# A nanobody interface on a Sporolactobacillaceae kinase

The target is a kinase from Sporolactobacillaceae, or possibly one domain of it. Its binding site is largely helical and combines aliphatic side chains and tyrosines with charged residues and a short loop.

Target sequence: MKAELKPDALVKVRSKTGEYIARLVEFRNEQSAVVETLAVLKHPTQGDLHQPNETDVPLFHERRAHAFHEKVLVNISAMSLFEGEVPDYELSLKNALIEKMKPLEERDDLWAKKSYEHLNTLYKEYFK

Starting nanobody: DVQLVESGGGLVQPGGSLRLSCAASESISRIRLMAWYRQGPGEQRELVAVITDFGLIVYADSVKGRFTISRDNAKNMVYLLMSNLRPEDTAVYYCNRLSRGPWGQGTQVTVSS

Structure prediction before any mutation:
Amino acid sequence: MKAELKPDALVKVRSKTGEYIARLVEFRNEQSAVVETLAVLKHPTQGDLHQPNETDVPLFHERRAHAFHEKVLVNISAMSLFEGEVPDYELSLKNALIEKMKPLEERDDLWAKKSYEHLNTLYKEYFK
Amino acid sequence: DVQLVESGGGLVQPGGSLRLSCAASESISRIRLMAWYRQGPGEQRELVAVITDFGLIVYADSVKGRFTISRDNAKNMVYLLMSNLRPEDTAVYYCNRLSRGPWGQGTQVTVSS
């Protein structure tokens, strides 16, 4: 049987350039739902996504992944049913960090260097 | 251009242990991601383990709990400690960074009775 999009369902959710596996907690209205974060599939992109050519410091944003069990309001349009095993949160976060760092290692530009440094800082904050 | 030379392979019985070494021609303290790969007979090269310059480590599922990657920046070395070896671990093992670079010759690990 296929799962339905309802409370307690597992969902894949995009949120602020990150991607997560989460548990659907409740629908807030026709457009939004509260989800509880269970794993990180893609770590958020660092820096200013609105102006990618700008390298000046004030707009280079650090973006954290949602924490384990963090409840977040998301658009229903940004979620889909997830079928599969939910990975361990900490392992998923480590894997997501590595995957975000891989393409940055191949680049020499200032944006890539700043992005990598922010991911390094986040790692240290996540795993103190 | 960092040159990486793998060593420490050999023939070992199932359940045995080996430590692979990767010697770098220059300082690895500025190399952000170091990795071990392996390629079995007739297989594609696969990632085994990754270690970053700040200590984040990730393993392939097939080796987790049995293999340990480490790096010693002072000695310009990366290591792979392999324990509880299985015939399926038989492969040529390569050390590399996650950038585009030439592969070394690798070091052969053979797990057989």

All structures and binding changes described here come from computation, and none has been observed experimentally. Numbering runs sequentially along each chain and follows no antibody convention.

In the starting complex, the nanobody's CDR1 residues R32 and L33 lie against target M101, E105 and Y116. CDR2 covers a surface that includes target K94, L97, I98, N120 and Y123, while CDR3 meets target K102. Each variant adds one mutation to the parent sequence, meaning the best design up to that point.

## The CDR2 region and neighbouring CDR1

D53G removes a CDR2 aspartate that forms a hydrogen bond with target Y116. The mutation is predicted to destabilize the complex and is not kept. The variant has no reliable modelled pose, but a plausible cause is that glycine gives up the side-chain hydrogen bond while making the loop more flexible.

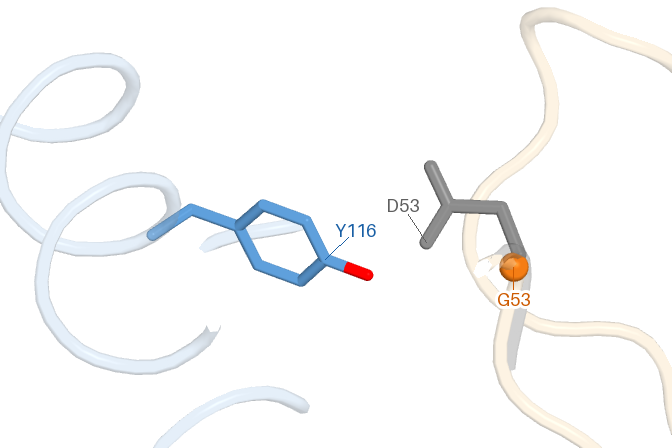
D53G is overlaid on the parent pose, with the old side chain in gray, the new residue in orange and target Y116 in blue. Only one of the repeated predictions is pictured each time, with dashes for its possible hydrogen bonds; the text goes by what most predictions agree on, which may be fewer bonds.

I57W puts tryptophan in place of a CDR2 isoleucine that only grazes target K94. This variant ranks lower, so isoleucine stays. Its placement on the target is uncertain, and so marginal a contact explains little, although the large indole may be hard to accommodate within the nanobody itself.

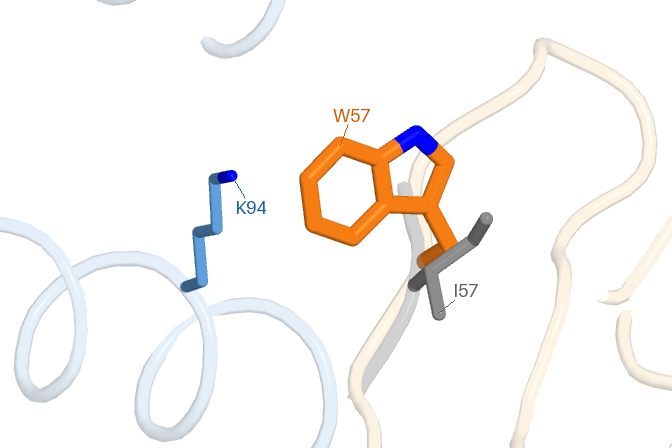
I57W is shown beside target K94.

In CDR1, L33I rearranges the branching of a leucine that rests on target M101 and E105. Predicted binding is essentially unchanged, and the parent sequence keeps leucine. Isoleucine reaches the same residues, which suggests that either isomer can fill the space in this background.

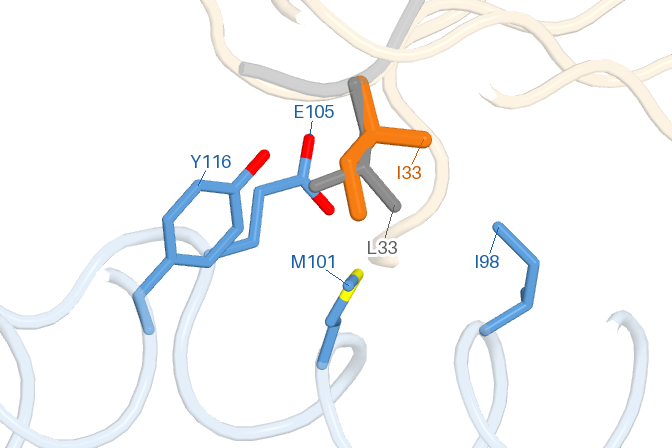
L33I is shown with target I98, M101, E105 and Y116.

F54N exchanges a CDR2 phenylalanine, in contact with target M101, Y116, N120 and Y123, for a small amide. The result is a predicted loss, and the mutation is set aside. No dependable pose emerges, but asparagine may give up the ring's packing without reaching far enough to make a compensating interaction.

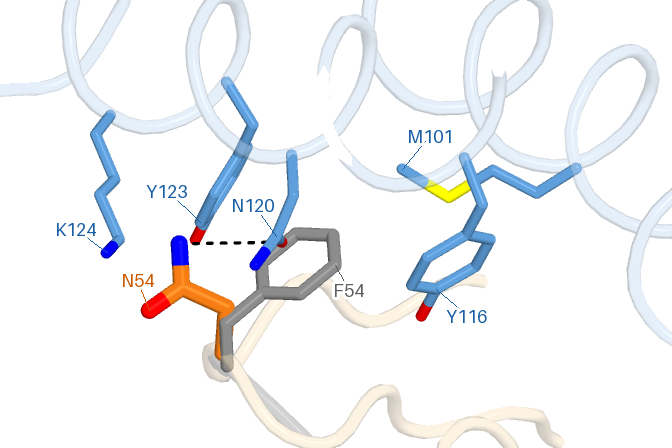
F54N is shown among target M101, Y116, N120, Y123 and K124.

## CDR3 and CDR1 around target K102 and E105

L98I alters the CDR3 leucine that lies against target K102. Predicted binding is much stronger, and the variant becomes the parent sequence. I98 touches target E105 as well as K102. CDR1 also gains contacts, with R32 donating a hydrogen bond to the backbone of target R107 and L33 reaching target K102. Branching closer to the backbone may therefore shape CDR3 in a way that seats both loops better.

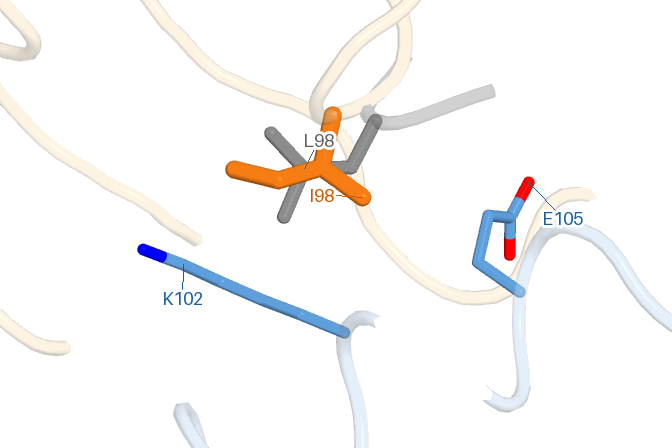
L98I is shown next to target K102 and E105.

L33V shortens the CDR1 leucine, which now sits against target M101, K102 and Y116. The variant ranks far lower and is discarded. It cannot be placed with confidence. Since isoleucine is tolerated in the earlier background, the likelier problem is valine's shorter reach rather than the branching that the two share.

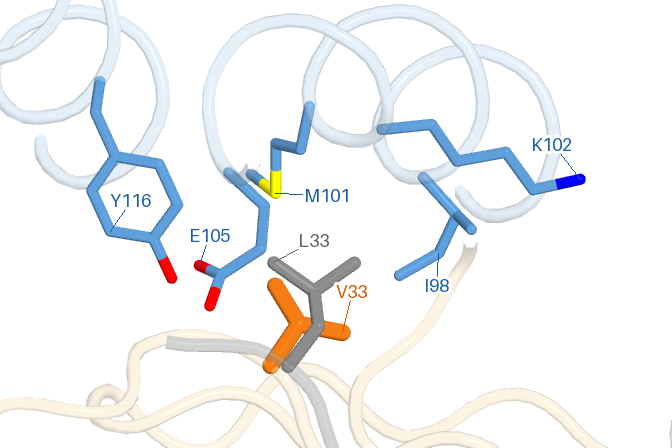
L33V is shown with target I98, M101, K102, E105 and Y116.

R100G removes a CDR3 arginine that is hydrogen-bonded to the backbone of target E105. The mutation is predicted to stabilize the complex and is carried forward with L98I. Glycine makes no persistent contact with the target, but the adjacent S99 now rests against target E105 and forms a hydrogen bond with it. Less bulk or more backbone freedom may let the serine settle there, so the benefit appears to be indirect.

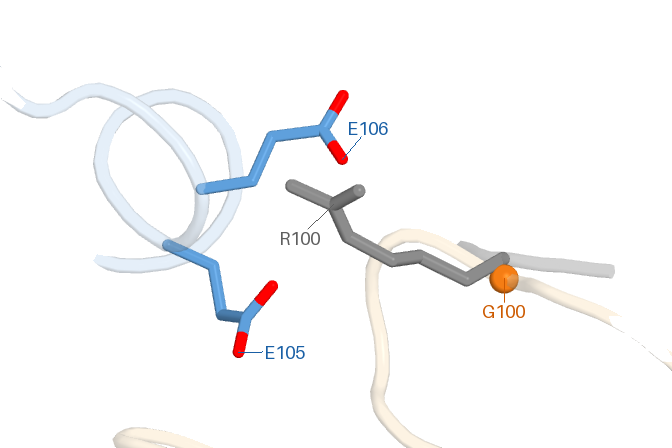
R100G is shown near target E105 and E106.

## The surface around target Y116 and N120

F54L substitutes an aliphatic side chain for the CDR2 ring, which in the current parent sequence contacts target Y116 and N120. Predicted binding is weaker, and the change is dropped. Leucine holds on to N120 but loses Y116, probably because it covers less surface and offers no new interaction in return.

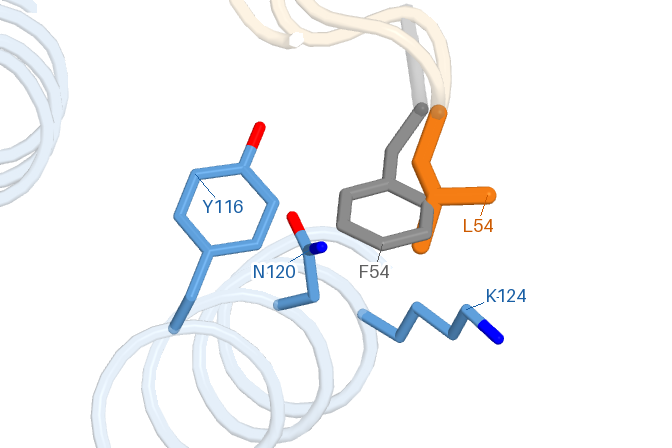
F54L is shown with target Y116, N120 and K124.

R32Y replaces the CDR1 arginine that lies along target E105 and Y116 and donates hydrogen bonds to the backbone of target L104 and R107. A large predicted loss follows, so arginine is retained. Tyrosine preserves the packing but neither hydrogen bond, and nanobody L33 loses contact with target K102, E105 and Y116. Arginine's flexible chain and guanidinium group suit the backbone carbonyls at a helix end, and this anchor may also hold L33 in place.

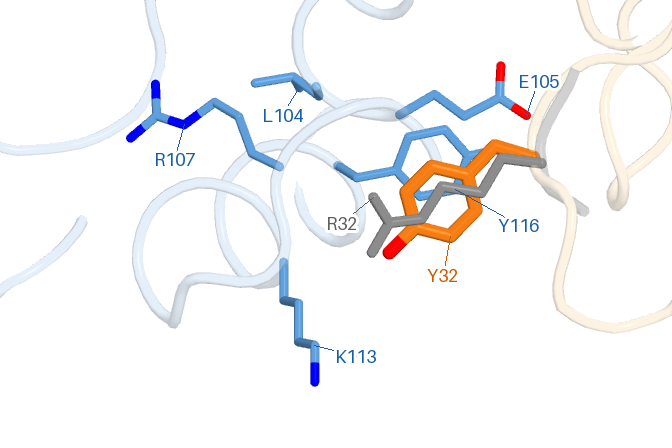
R32Y is shown among target L104, E105, R107, K113 and Y116.

F54E introduces a negative charge where the CDR2 phenylalanine meets target Y116 and N120. The variant ranks higher and becomes the parent sequence. Glutamate lies against target N120, Y123 and K124 and forms a salt bridge with K124, although a contact between nanobody K64 and target L91 disappears. The charge pair plausibly repays the loss of the ring, which neither neutral asparagine nor leucine can do in the same way.

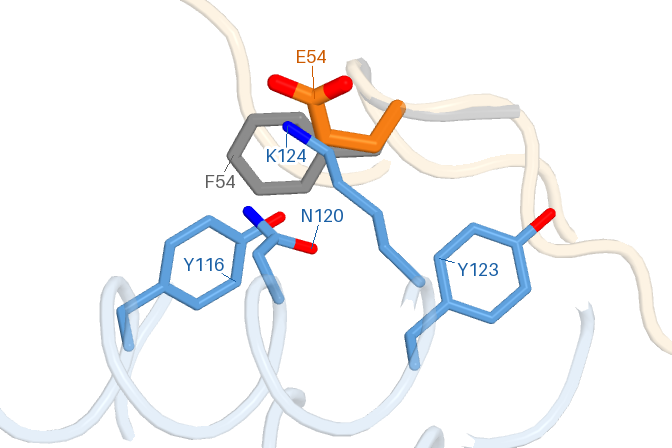
F54E is shown with target Y116, N120, Y123 and K124.

## CDR2 and the patch around target I98

L56A trims a CDR2 leucine nestled among target K94, L97, I98, M101 and Y123. The mutation is predicted to be very harmful and is not adopted. Alanine touches only Y123, and that tyrosine loses its packing with nanobody E54 and its hydrogen bond to the G55 backbone. New hydrogen bonds link the R32 backbone to target Y116, T52 to target N120 and the I57 backbone to target Y123. These apparently cannot make up for the lost hydrophobic packing.

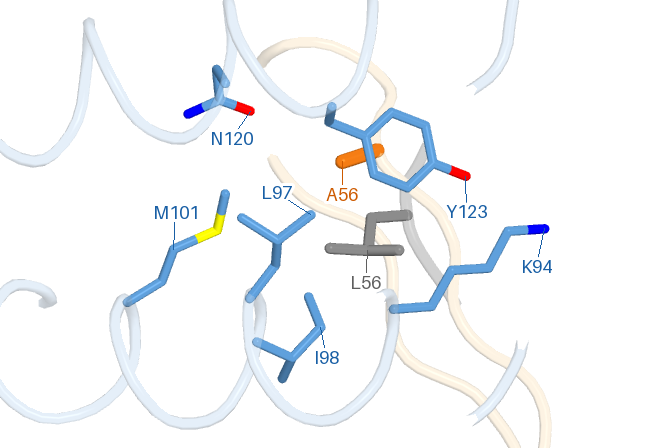
L56A is shown among target K94, L97, I98, M101, N120 and Y123.

V58T places a hydroxyl where the CDR2 valine contacts target K94, N95 and I98. The change is predicted to be harmless but brings no clear gain, and valine remains. Threonine has a similar shape and keeps the same partners, suggesting that this partly polar edge of the patch accepts either a methyl or a hydroxyl.

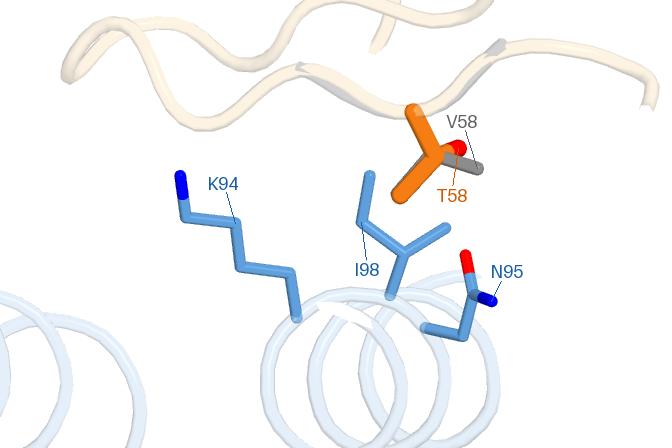
V58T is shown beside target K94, N95 and I98.

L56E brings a carboxylate to the position where leucine contacts target K94, L97, I98, M101 and Y123. Predicted binding is far weaker, leaving the parent sequence unchanged. There is no trustworthy pose to inspect, but burying a charge among mostly nonpolar groups is likely to be costly, even with a lysine nearby.

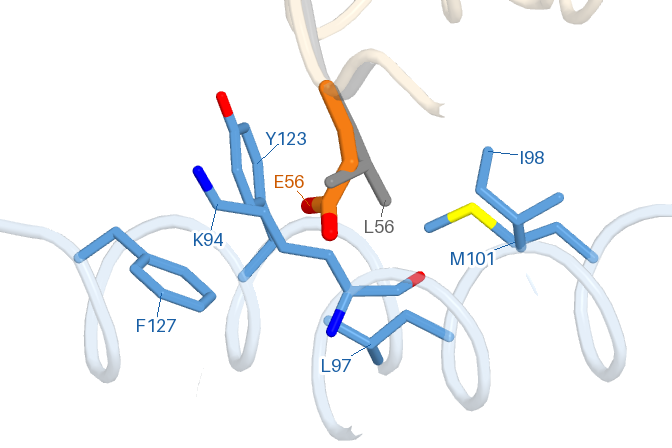
L56E is overlaid on the parent pose with target K94, L97, I98, M101, Y123 and F127.

L56I keeps the size and hydrophobicity of the same leucine but moves its branch point within that patch. The variant ranks far lower and is rejected. Isoleucine retains target I98, M101 and Y123 but misses K94 and L97. As with alanine, nanobody E54 and G55 lose their contacts with target Y123. Taken together, the substitutions suggest that this patch selects for leucine's shape as well as its nonpolar character.

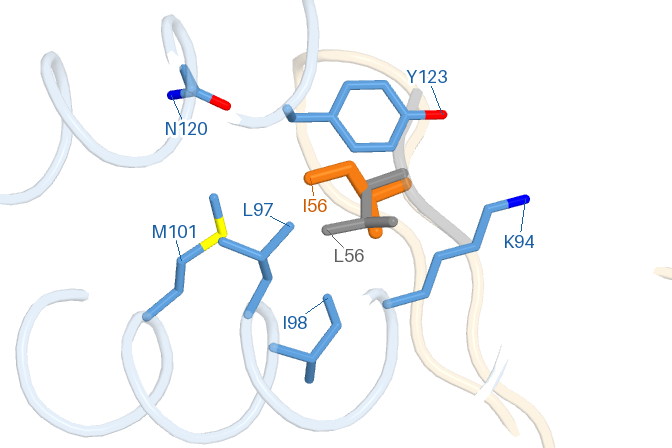
L56I is shown among target K94, L97, I98, M101, N120 and Y123.

## The CDR3 and CDR2 flanks

S99T adds a methyl group to the CDR3 serine that touches target E105 and E106 and forms a hydrogen bond with E105. The mutation is predicted to destabilize the complex, so serine is kept. Threonine still touches both glutamates but loses the hydrogen bond, and nanobody R32 loses its bonds to the backbone of target L104 and R107. The methyl may turn the hydroxyl away and disturb the adjoining polar network.

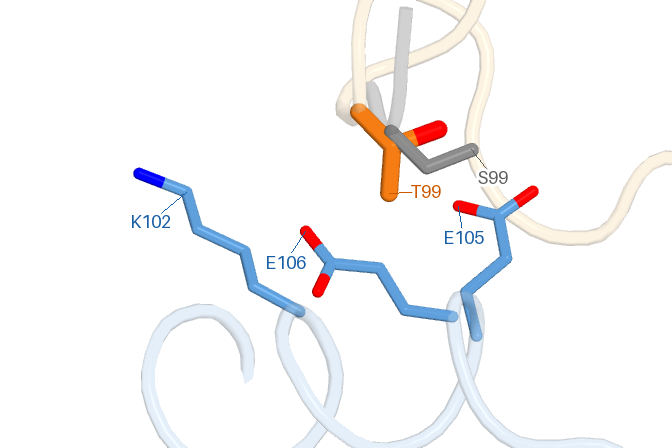
S99T is shown with target K102, E105 and E106.

I57L swaps the CDR2 isoleucine, which makes only glancing contact with target K94, for its isomer. The predicted loss is large, and I57 stays. Leucine is just as peripheral to K94, so the contacts do not explain the result. Given the loss with tryptophan too, isoleucine may help to support the local conformation of the nanobody.

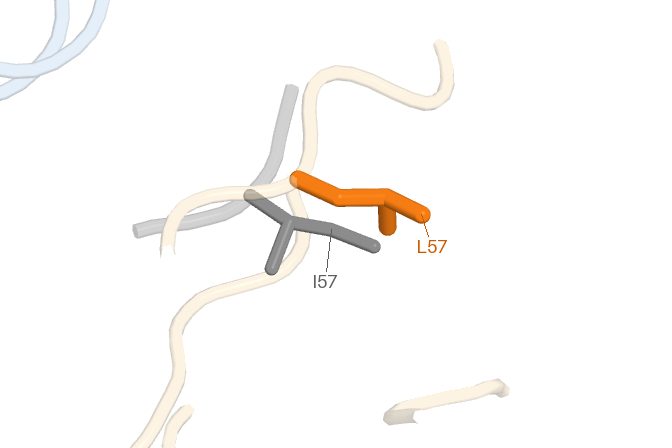
I57L is shown with no target residue near enough to be drawn.

## The resulting interface

The best design carries F54E, L98I and R100G. It has a confidently modelled interface, and its predicted binding is much stronger than that of the starting nanobody.

Final sequence: DVQLVESGGGLVQPGGSLRLSCAASESISRIRLMAWYRQGPGEQRELVAVITDEGLIVYADSVKGRFTISRDNAKNMVYLLMSNLRPEDTAVYYCNRISGGPWGQGTQVTVSS

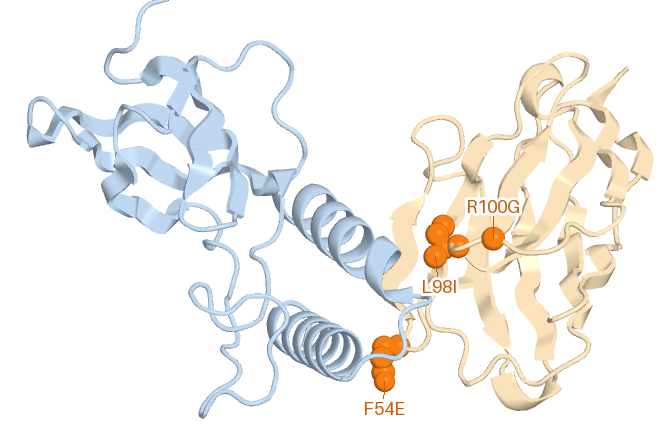
The whole final complex is shown with the target in pale blue, the nanobody in pale orange and the side chains that differ from the start as orange spheres.

On the hydrophobic patch around target L97, I98, M101 and Y123, the predictions favor leucine at nanobody position 56, flanked by valine or threonine at 58. Nearby they favor specific polar partners: D53 for target Y116, the G55 backbone for target Y123, and glutamate at 54 for target K124. Position 33 appears to need an aliphatic side chain of leucine's size against target M101.

At the helix end around target E105, the favored binder uses R32 to engage the target backbone. Its CDR3 surrounds E105 with a salt bridge from R97, packing from I98 and a hydrogen bond from S99, and glycine is preferred to arginine at 100.

The predictions argue against shortening L33 or L56, placing a negative charge at 56, removing the D53 side chain, using asparagine or leucine at 54, or exchanging R32 for tyrosine. They also favor keeping I57, despite its slight contact with the target. Even conservative mutations need individual scrutiny on this surface, since S99T ranks lower and replacing leucine with isoleucine gives a large predicted gain at 98, little change at 33 and a large predicted loss at 56.